Designing a minibinder against TsaE

The target is TsaE from the Parcubacteria group, a protein that helps make the threonylcarbamoyladenosine modification of tRNA. Its site is mostly helical, with a strand and loops alongside, and offers a nonpolar patch bordered by charged side chains. The binder is a helical protein of 93 residues.

Target sequence: MKIYHSFSSEDTKVLGGALARALLREKRRRAHATVLALAGELGSGKTTFVQGFFRALGVRARAASPTFILMRRTPLRGKKFRKVFHIDAYRTKRPEDFVALGIREVFADPGNLVLIEWADKIKNILPPRAIRLSFAHKKDPDERKIVIRDHA

Starting binder: EELEEVLEEVEEIYEEIRDIKGVEDNFTYYLKVLQEFIKNNKGKKLKRDELQDILFFLFAMIELLKDKDVDEEIYKRLEKIIDKLEELIEKRQ

Structure prediction before any mutation:
């Protein structure tokens, strides 16, 4: 368990980019997609973190949350990761809708990076080895606490 | 120790770039975190997980500098420090 503090939206983007760089440089190969499960209240920094993550991957434009389209796929030019998926479960009433969209096939492919906002809404279909991120507000209105849990 | 060398080089980099707009406040924060971490672990051989924490802060420093007018040589120096830490992490099974 690792705890980080952010004092601005730029700090949150920096932390998102730092995680992207860490995953790109990780020499261990996963047998499945690298899944980031983001949880936290509205305005807690999840989308901002994703923007920083995509910035570090060189993913332009369209980093906005896919709240109404559920899932956005973007190809990557790298050898390790070939696609990044941005999923927003905010409006999800039935997690099975993602299964119908093929999320299990997405989770099975080691060439996929998957970022899931509001992941607690679909926790029953998340892979057990998902990297879990919790976002919380602090007393200072600009401060965020970000907790990262990566399984062993 | 090699970690004291890492801190010294990061401090040198800071002194070279501190006057660039938007660097001092944010880079100073990450530098202070690194300084406190090394101070609190003086004389100890750091575990793999602790070296990975230092590495994460170096990645954050690179991301912070991404939109700044920073000499390309600064990035090369940071990347060399990162490569050295990754070698240490691999030795720390």
């Amino acid at each position: 368990m690792k705890i980080y503090h952010s004092f601005s939206s730029e700090d949150t983007k920096v932390l998102g980019g730092a995680l992207a760089r860490a995953l790109l440089r990780e020499k261990r190969r996963r047998a499945h997609a690298t899944v980031l499960a983001l949880a936290g209240e509205l305005g807690s920094g999840k989308t901002t973190f994703v923007q920083g993550f995509f910035r570090a991957l060189g993913v332009r434009a369209r980093a906005a949350s896919p709240t109404f389209i559920l899932m956005r796929r973007t190809p990557l030019r790298g050898k390790k990761f070939r696609k990044v998926f941005h999923i927003d479960a905010y409006r999800t009433k039935r997690p099975e809708d993602f299964v119908a969209l093929g999320i299990r096939e997405v989770f099975a492919d080691p060439g996929n990076l998957v970022l899931i906002e509001w992941a607690d809404k679909i926790k029953n279909i998340l892979p057990p080895r998902a990297i879990r991120l919790s976002f919380a507000h602090k007393k200072d209105p600009d401060e965020r606490k970000i907790v990262i849990r990566d399984h062993a | 120790e090699e970690l004291e060398e890492v801190l010294e080089e990061v401090e040198e980099i800071y002194e070279e770039i501190r006057d660039i707009k938007g660097v001092e406040d944010n880079f100073t924060y990450y530098l202070k975190v690194l300084q406190e971490f090394i101070k609190n672990n003086k004389g100890k051989k750091l575990k793999r997980d602790e070296l990975q924490d230092i590495l994460f802060f170096l990645f954050a420093m690179i991301e912070l500098l991404k939109d700044k007018d920073v000499d390309e040589e600064i990035y090369k120096r940071l990347e060399k420090i990162i490569d050295k830490l990754e070698e240490l992490i691999e030795k720390r099974q």

All structures and outcomes here are unverified predictions, computed rather than measured.

At the start, the binder's third helix lays Phe56, Phe59 and Leu64 across the target's patch of Val14, Ala18, Leu19 and Ala22. Acidic binder residues meet the target's Lys2, Arg21, Arg25, Lys27 and Arg55, while the second helix approaches the target's Phe7 and Asp11. Each step makes one or more swaps in the binder and compares the variant with the parent sequence, the best design up to that point.

Step 1. Glutamine 52 goes to arginine, phenylalanine 59 to tyrosine and glutamate 86 to alanine. Gln52 has no lasting contact, Phe59 lies against the target's Ala18, Arg21, Ala22 and Arg25, and Glu86 forms a salt bridge with that Arg25. With these swaps, the binder is predicted to bind more loosely, so the parent stays. Tyr59 keeps the ring's contacts and hydrogen-bonds to Arg25, but the Glu86 bridge disappears, as does one from binder Asp49 to target Lys2. The lost charge pairs may outweigh the new bond.

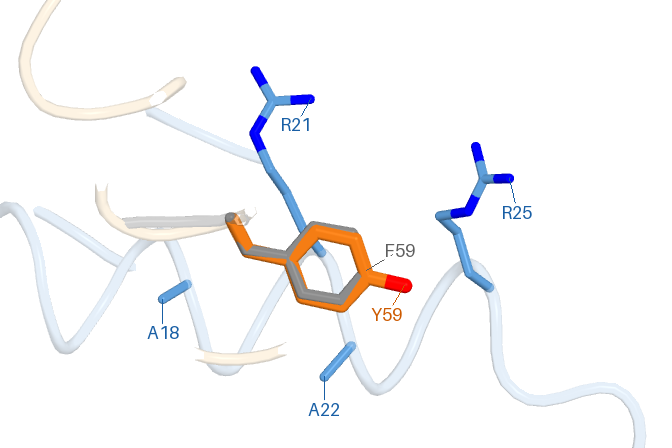
Phenylalanine 59 to tyrosine beside target Ala18, Arg21, Ala22 and Arg25, with the old side chain gray, the new one orange and target residues blue. Only one of the repeated predictions is pictured each time, with dashes for its possible hydrogen bonds; the discussion ignores those that don't recur across predictions.

Step 2. Isoleucine 82, which rests against the target's Arg25, goes to valine. Against the parent, this is predicted to leave binding about the same, and it is not kept. Valine still reaches Arg25, and binder Glu79 gains a salt bridge with target Arg21. Isoleucine's extra carbon seems to matter little.

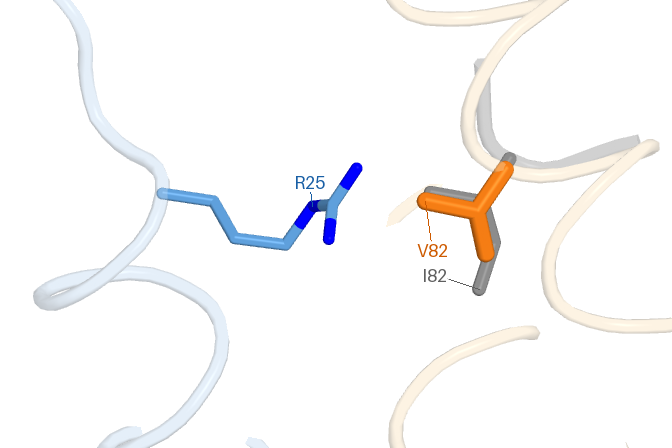
Isoleucine 82 to valine beside target Arg25.

Step 3. Lysine 21 goes to proline, phenylalanine 56 to leucine and leucine 64 to histidine. The lysine sits in a loop without target contacts, Phe56 meets the target's Tyr4, Ala18 and Leu19, and Leu64 covers target Val14. The variant's affinity is estimated to be far lower than the parent's, and it is dropped. No reliable bound arrangement emerges. Shrinking one nonpolar contact and making another polar could explain this, though the proline might also disturb the fold.

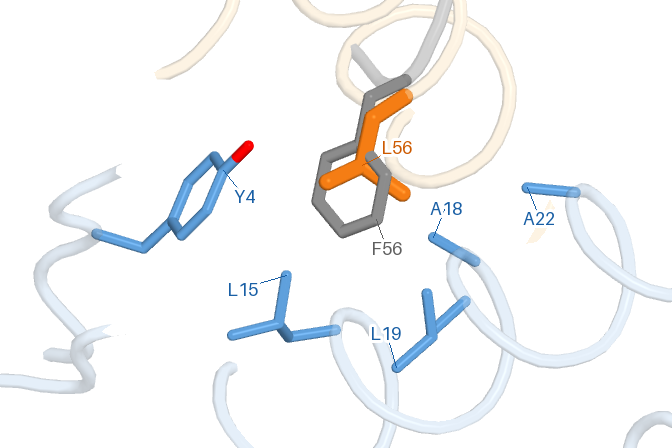
Phenylalanine 56 to leucine among target Tyr4, Leu15, Ala18, Leu19 and Ala22.

Step 4. Phenylalanine 59 goes to leucine, glutamate 79 to arginine and isoleucine 82 to alanine. All three original residues touch the target's Arg25, Glu79 through a salt bridge. The predicted call is much worse, and the parent stands. The model cannot place this variant with confidence. Plausibly, smaller side chains leave Arg25 poorly supported while the new arginine repels it.

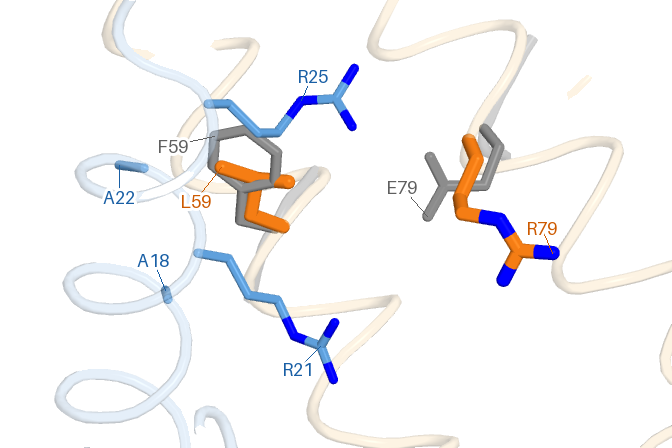
Phenylalanine 59 to leucine and glutamate 79 to arginine near target Ala18, Arg21, Ala22 and Arg25.

Step 5. Tyrosine 30 goes to aspartate, phenylalanine 56 to arginine and isoleucine 82 to leucine. Tyr30 leans on target Val14, Phe56 on target Tyr4, Ala18 and Leu19, and Ile82 on target Arg25. The computed outcome is a greatly destabilized complex, so the swaps are discarded. The binder's position becomes uncertain. Putting charges against nonpolar surface is a likely cause, since they must shed water with little compensation.

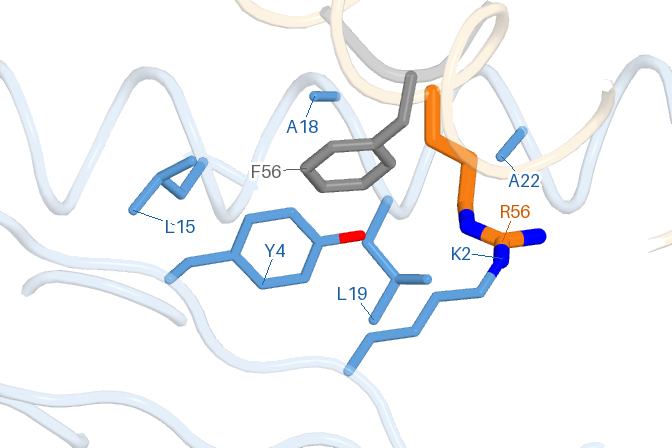
Phenylalanine 56 to arginine, laid onto the earlier design's pose, near target Lys2, Tyr4, Leu15, Ala18 and Leu19.

Step 6. Phenylalanine 56 alone goes to tryptophan, in the space lined by the target's Tyr4, Ala18 and Leu19. The model flags this as probably far looser than the parent, which is retained. It finds no convincing complex. Tryptophan is aromatic too, so its larger ring probably does not fit. Together with the leucine and arginine variants, this suggests a space closely matched to phenylalanine.

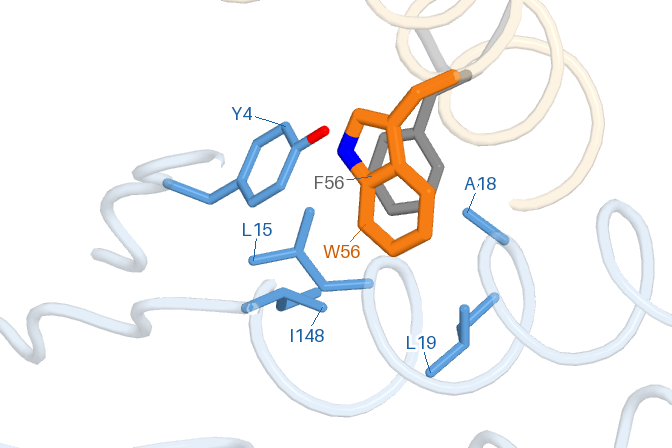
Phenylalanine 56 to tryptophan among target Tyr4, Leu15, Ala18, Leu19 and Ile148.

Step 7. Glutamine 52 goes to phenylalanine, lysine 66 to arginine and glutamate 90 to valine. Gln52 is free of the target, Lys66 hydrogen-bonds to the backbone of target Arg55 but lies near the like-charged target Arg21, and Glu90 pairs with target Lys27. With these changes, the binder is expected to bind as before, and the parent remains. Arg66 touches Arg55 but has both target arginines as like-charged neighbors, while Phe52 and Val90 engage nothing. The Lys27 bridge appears dispensable, unless another swap offsets its loss.

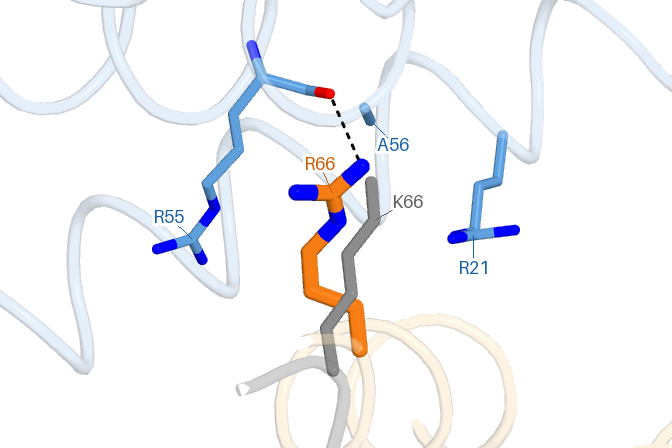
Lysine 66 to arginine near target Arg21, Arg55 and Ala56.

Step 8. Asparagine 26, which only grazes the target's Asp11, goes to tyrosine. Compared with the parent, binding is predicted to be essentially unchanged, so asparagine stays. Tyr26 lies against Asp11 and hydrogen-bonds to target Ser8, but binder Phe57 loses touch with target Tyr4. The gain and loss may cancel.

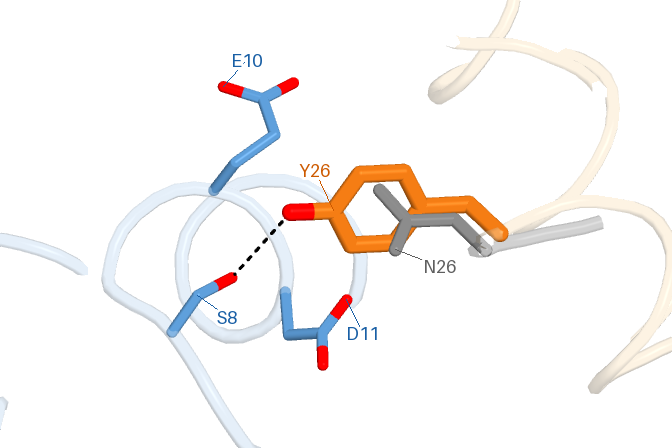
Asparagine 26 to tyrosine near target Ser8, Glu10 and Asp11.

Step 9. Glutamate 63 goes to tryptophan, lysine 66 to tyrosine and glutamate 79 to aspartate. Glu63 lies over target Val14 and Gly17 and pairs with target Arg21, Lys66 bonds to the backbone of target Arg55, and Glu79 pairs with target Arg25. Estimated affinity falls far below the parent's, and the variant is set aside. No dependable binding geometry results. Losing the charge at 63 and crowding two rings against the target are plausible causes.

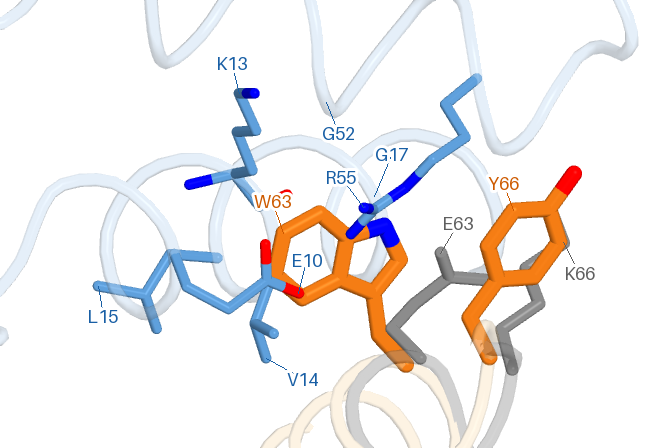
Glutamate 63 to tryptophan and lysine 66 to tyrosine, laid onto the earlier design's pose, near target Val14, Gly17, Gly52 and Arg55.

Step 10. Asparagine 26 goes to arginine, tyrosine 29 to glutamine and tyrosine 30 to histidine. The originals touch the target's Asp11 (lightly), Phe7 and Val14, respectively. The computed call is no real difference, and nothing is carried forward. Arg26 forms a salt bridge with Asp11 and a hydrogen bond with target Ser8. Both tyrosine contacts vanish, along with that of binder Phe57 to target Tyr4, so polar gains may be balancing lost packing.

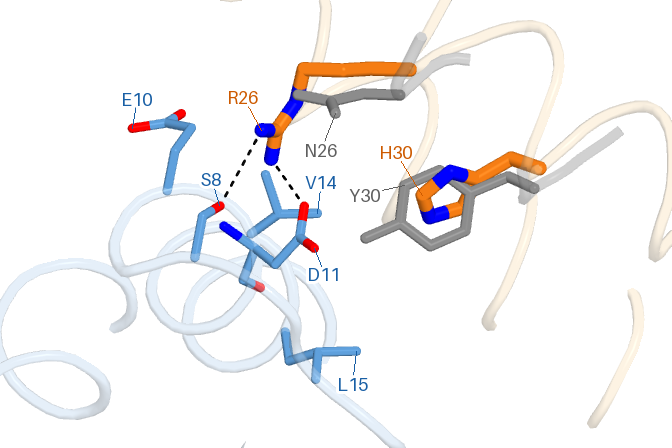
Asparagine 26 to arginine and tyrosine 30 to histidine near target Ser8, Glu10, Asp11, Val14 and Leu15.

Step 11. Asparagine 26, at the edge of the target's Asp11, goes to leucine. This is predicted to stabilize the complex, and the variant becomes the parent sequence. Leu26 settles against Asp11, and binder Tyr30 gains a hydrogen bond to the same aspartate. Leucine seems to fill the gap without costing the Phe57 contact, which the variants with bulkier tyrosine and arginine both lose.

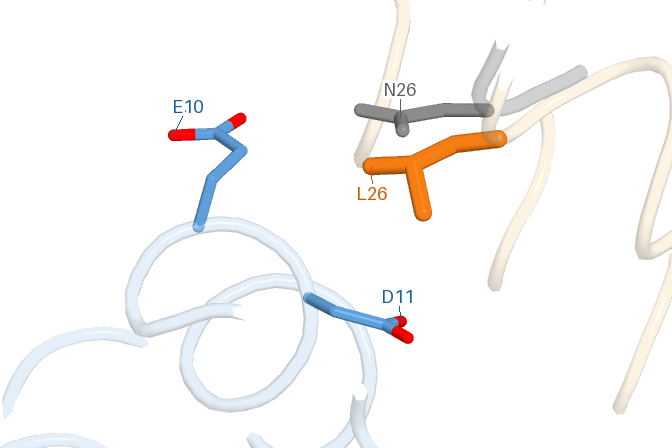
Asparagine 26 to leucine beside target Glu10 and Asp11.

Step 12. Aspartate 53 goes to glutamate, leucine 85 to valine and glutamate 90 to aspartate. Asp53 pairs with target Lys2, Leu85 has no target partner, and Glu90 pairs with target Lys27. The variant is flagged as probably tighter, and all three swaps enter the parent. Both salt bridges survive, and Glu53 now also touches and hydrogen-bonds to target Tyr4, although binder Asp49 loses its bridge to Lys2. Glutamate's longer reach is an appealing explanation, but its effect is not isolated.

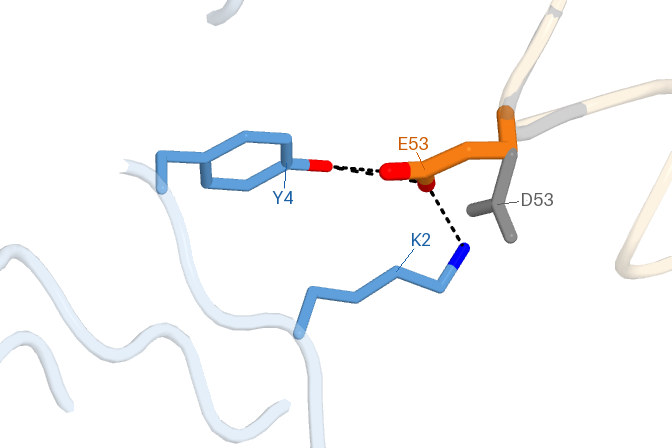
Aspartate 53 to glutamate beside target Lys2 and Tyr4.

Step 13. Leucine 26, now resting against the target's Glu10 and Asp11, goes to glutamate. With this swap, the binder is predicted to bind far more loosely, so leucine is retained. The model no longer settles on a complex. Repulsion from the two target acids is the likely reason, consistent with the tolerance of uncharged and positive residues here.

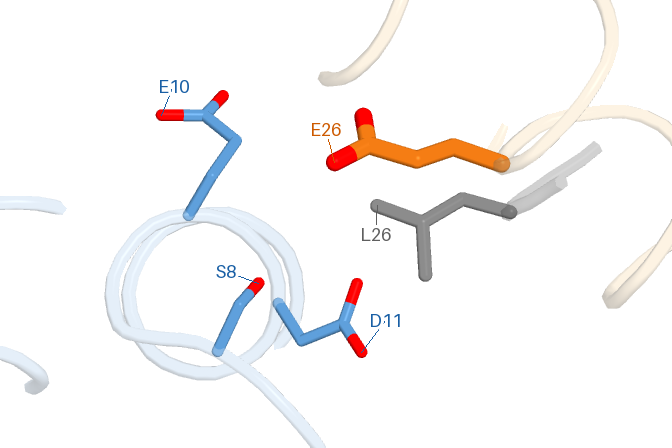
Leucine 26 to glutamate near target Ser8, Glu10 and Asp11.

Step 14. Glutamine 52, which makes no persistent target contact, goes to glutamate. Predicted binding stays level with the parent, and the swap is not taken up. Glu52 finds no partner either. Like arginine and phenylalanine before it, it apparently sits outside the interface.

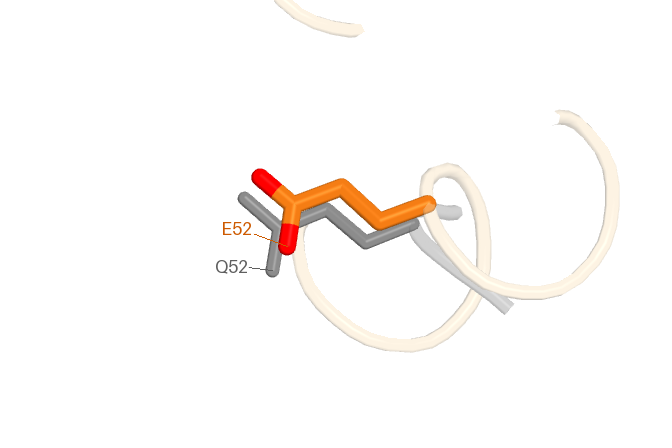
Glutamine 52 to glutamate, with no target residue close enough to draw.

Step 15. Aspartate 49 goes to glutamine, leucine 64 to methionine and lysine 68 to asparagine. Asp49 brushes target Lys2, Leu64 covers target Val14, and Lys68 forms a salt bridge with target Glu10. Affinity is estimated to be lower, so the parent holds. Met64 still meets Val14, but Gln49 and Asn68 make no contacts. Binder Asp67 now lies near the like-charged Glu10, and binder Glu63 loses a backbone hydrogen bond to target Arg55. The poorer charge balance around Glu10 may contribute.

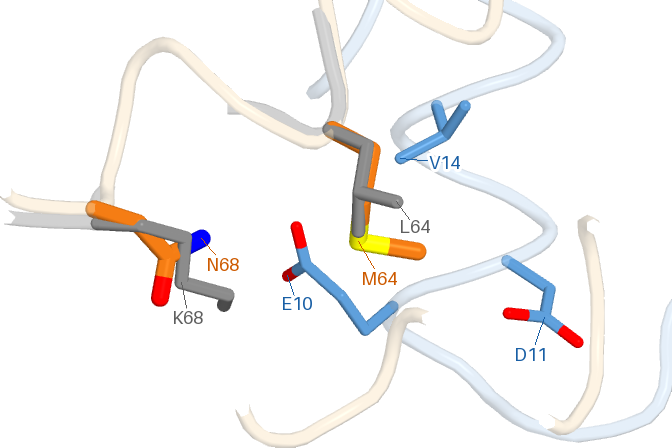
Leucine 64 to methionine and lysine 68 to asparagine near target Glu10, Asp11 and Val14.

Step 16. Glutamate 63 goes to leucine. In the parent it touches the target's Val14, Gly17 and Ala56, forms salt bridges with target Arg21 and Arg55, and makes a backbone hydrogen bond to Arg55. The predicted verdict is far worse, and glutamate stays. Leu63 touches only target Gly17 and Ala18. Nonpolar contact seemingly cannot replace an acid between two arginines, which also fits the tryptophan variant of step 9.

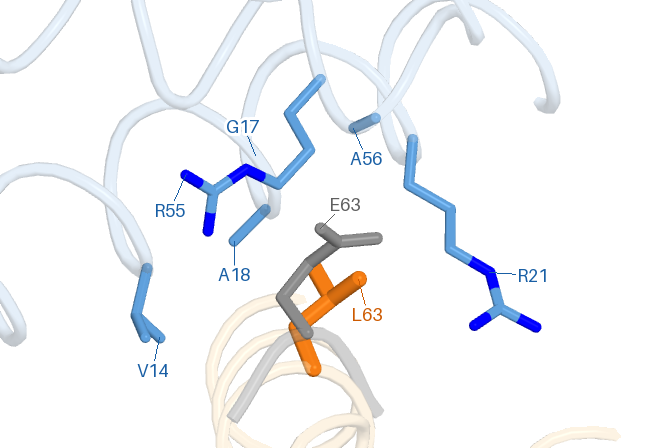
Glutamate 63 to leucine among target Val14, Gly17, Ala18, Arg21, Arg55 and Ala56.

Step 17. Threonine 28 goes to glycine, leucine 46 to methionine and lysine 66 to isoleucine. The first two do not engage the target, while Lys66 sits near the positive target Arg21. The computed outcome is a more stable complex, and this variant becomes the parent. Gly28 and Met46 make no contacts, and Ile66 just skims target Arg21 and Arg55. Binder Asp67 loses its bridge to Arg55 and lies near target Glu10. Relieving repulsion at 66 may help, though the other swaps could act through the fold.

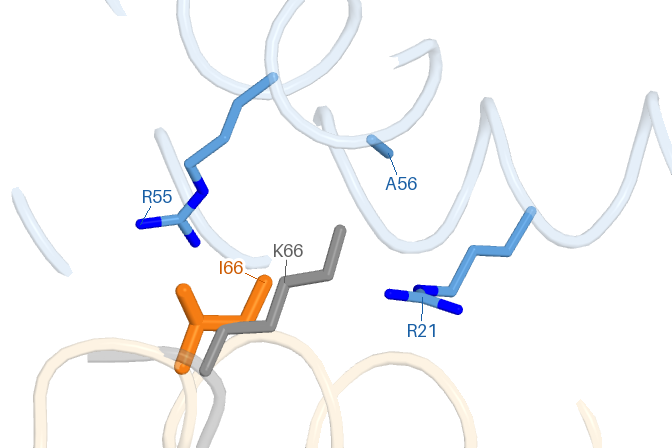
Lysine 66 to isoleucine near target Arg21, Arg55 and Ala56.

Step 18. Arginine 18 goes to lysine, isoleucine 20 to threonine and valine 85 to leucine, all binder positions without regular target contact. The variant is flagged as probably indistinguishable from the parent, which is kept. The new side chains also stay clear of the target, which likely explains the result.

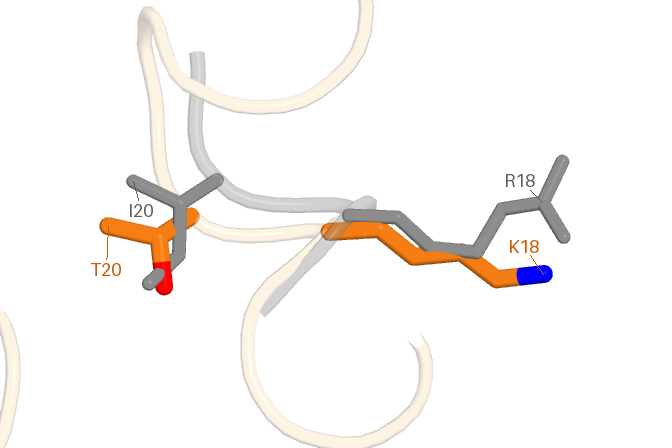
Arginine 18 to lysine and isoleucine 20 to threonine, with no target residue close enough to draw.

The best design overall is the step 17 variant, which also carries the swaps from steps 11 and 12. It is predicted to bind far better than the start, with a confidently modelled interface.

Final binder: EELEEVLEEVEEIYEEIRDIKGVEDLFGYYLKVLQEFIKNNKGKKMKRDELQEILFFLFAMIELLIDKDVDEEIYKRLEKIIDKVEELIDKRQ

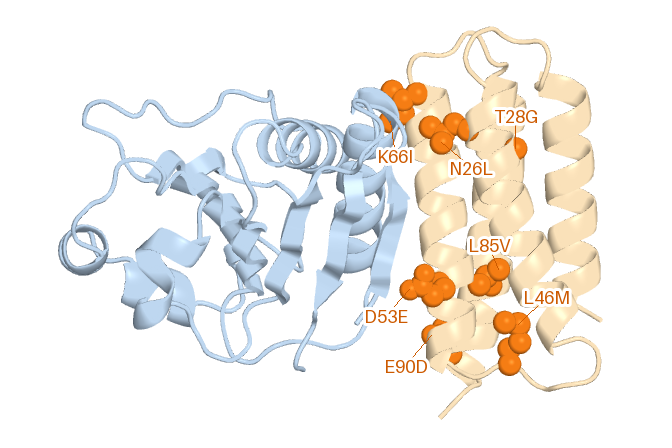
The final complex, with the target pale blue, the binder pale orange and side chains that differ from the start as orange spheres.

The predictions favor a closely fitted nonpolar center. Binder Phe56 belongs against the target's Tyr4, Leu15, Ala18 and Leu19, with Phe59 over target Ala18 and Ala22 and Leu64 over target Val14. At position 26, they favor a medium-sized nonpolar residue such as leucine beside target Asp11, which binder Tyr30 can hydrogen-bond.

Around that center, they favor complementary charges. Binder Glu63 between target Arg21 and Arg55 has the clearest support. The best design also sets Glu53 against target Lys2 and Tyr4, acids at 79, 83 and 86 around target Arg25, and Lys68 against target Glu10. Its uncharged residue at 66 is favored more tentatively, while the acid at 90, facing target Lys27, may be optional.

The predictions argue most directly against a larger ring at 56, an acid at 26 and a nonpolar replacement for Glu63. Combined swaps also caution against putting charges on the nonpolar patch or stripping away the acids and packing around the target's Arg25.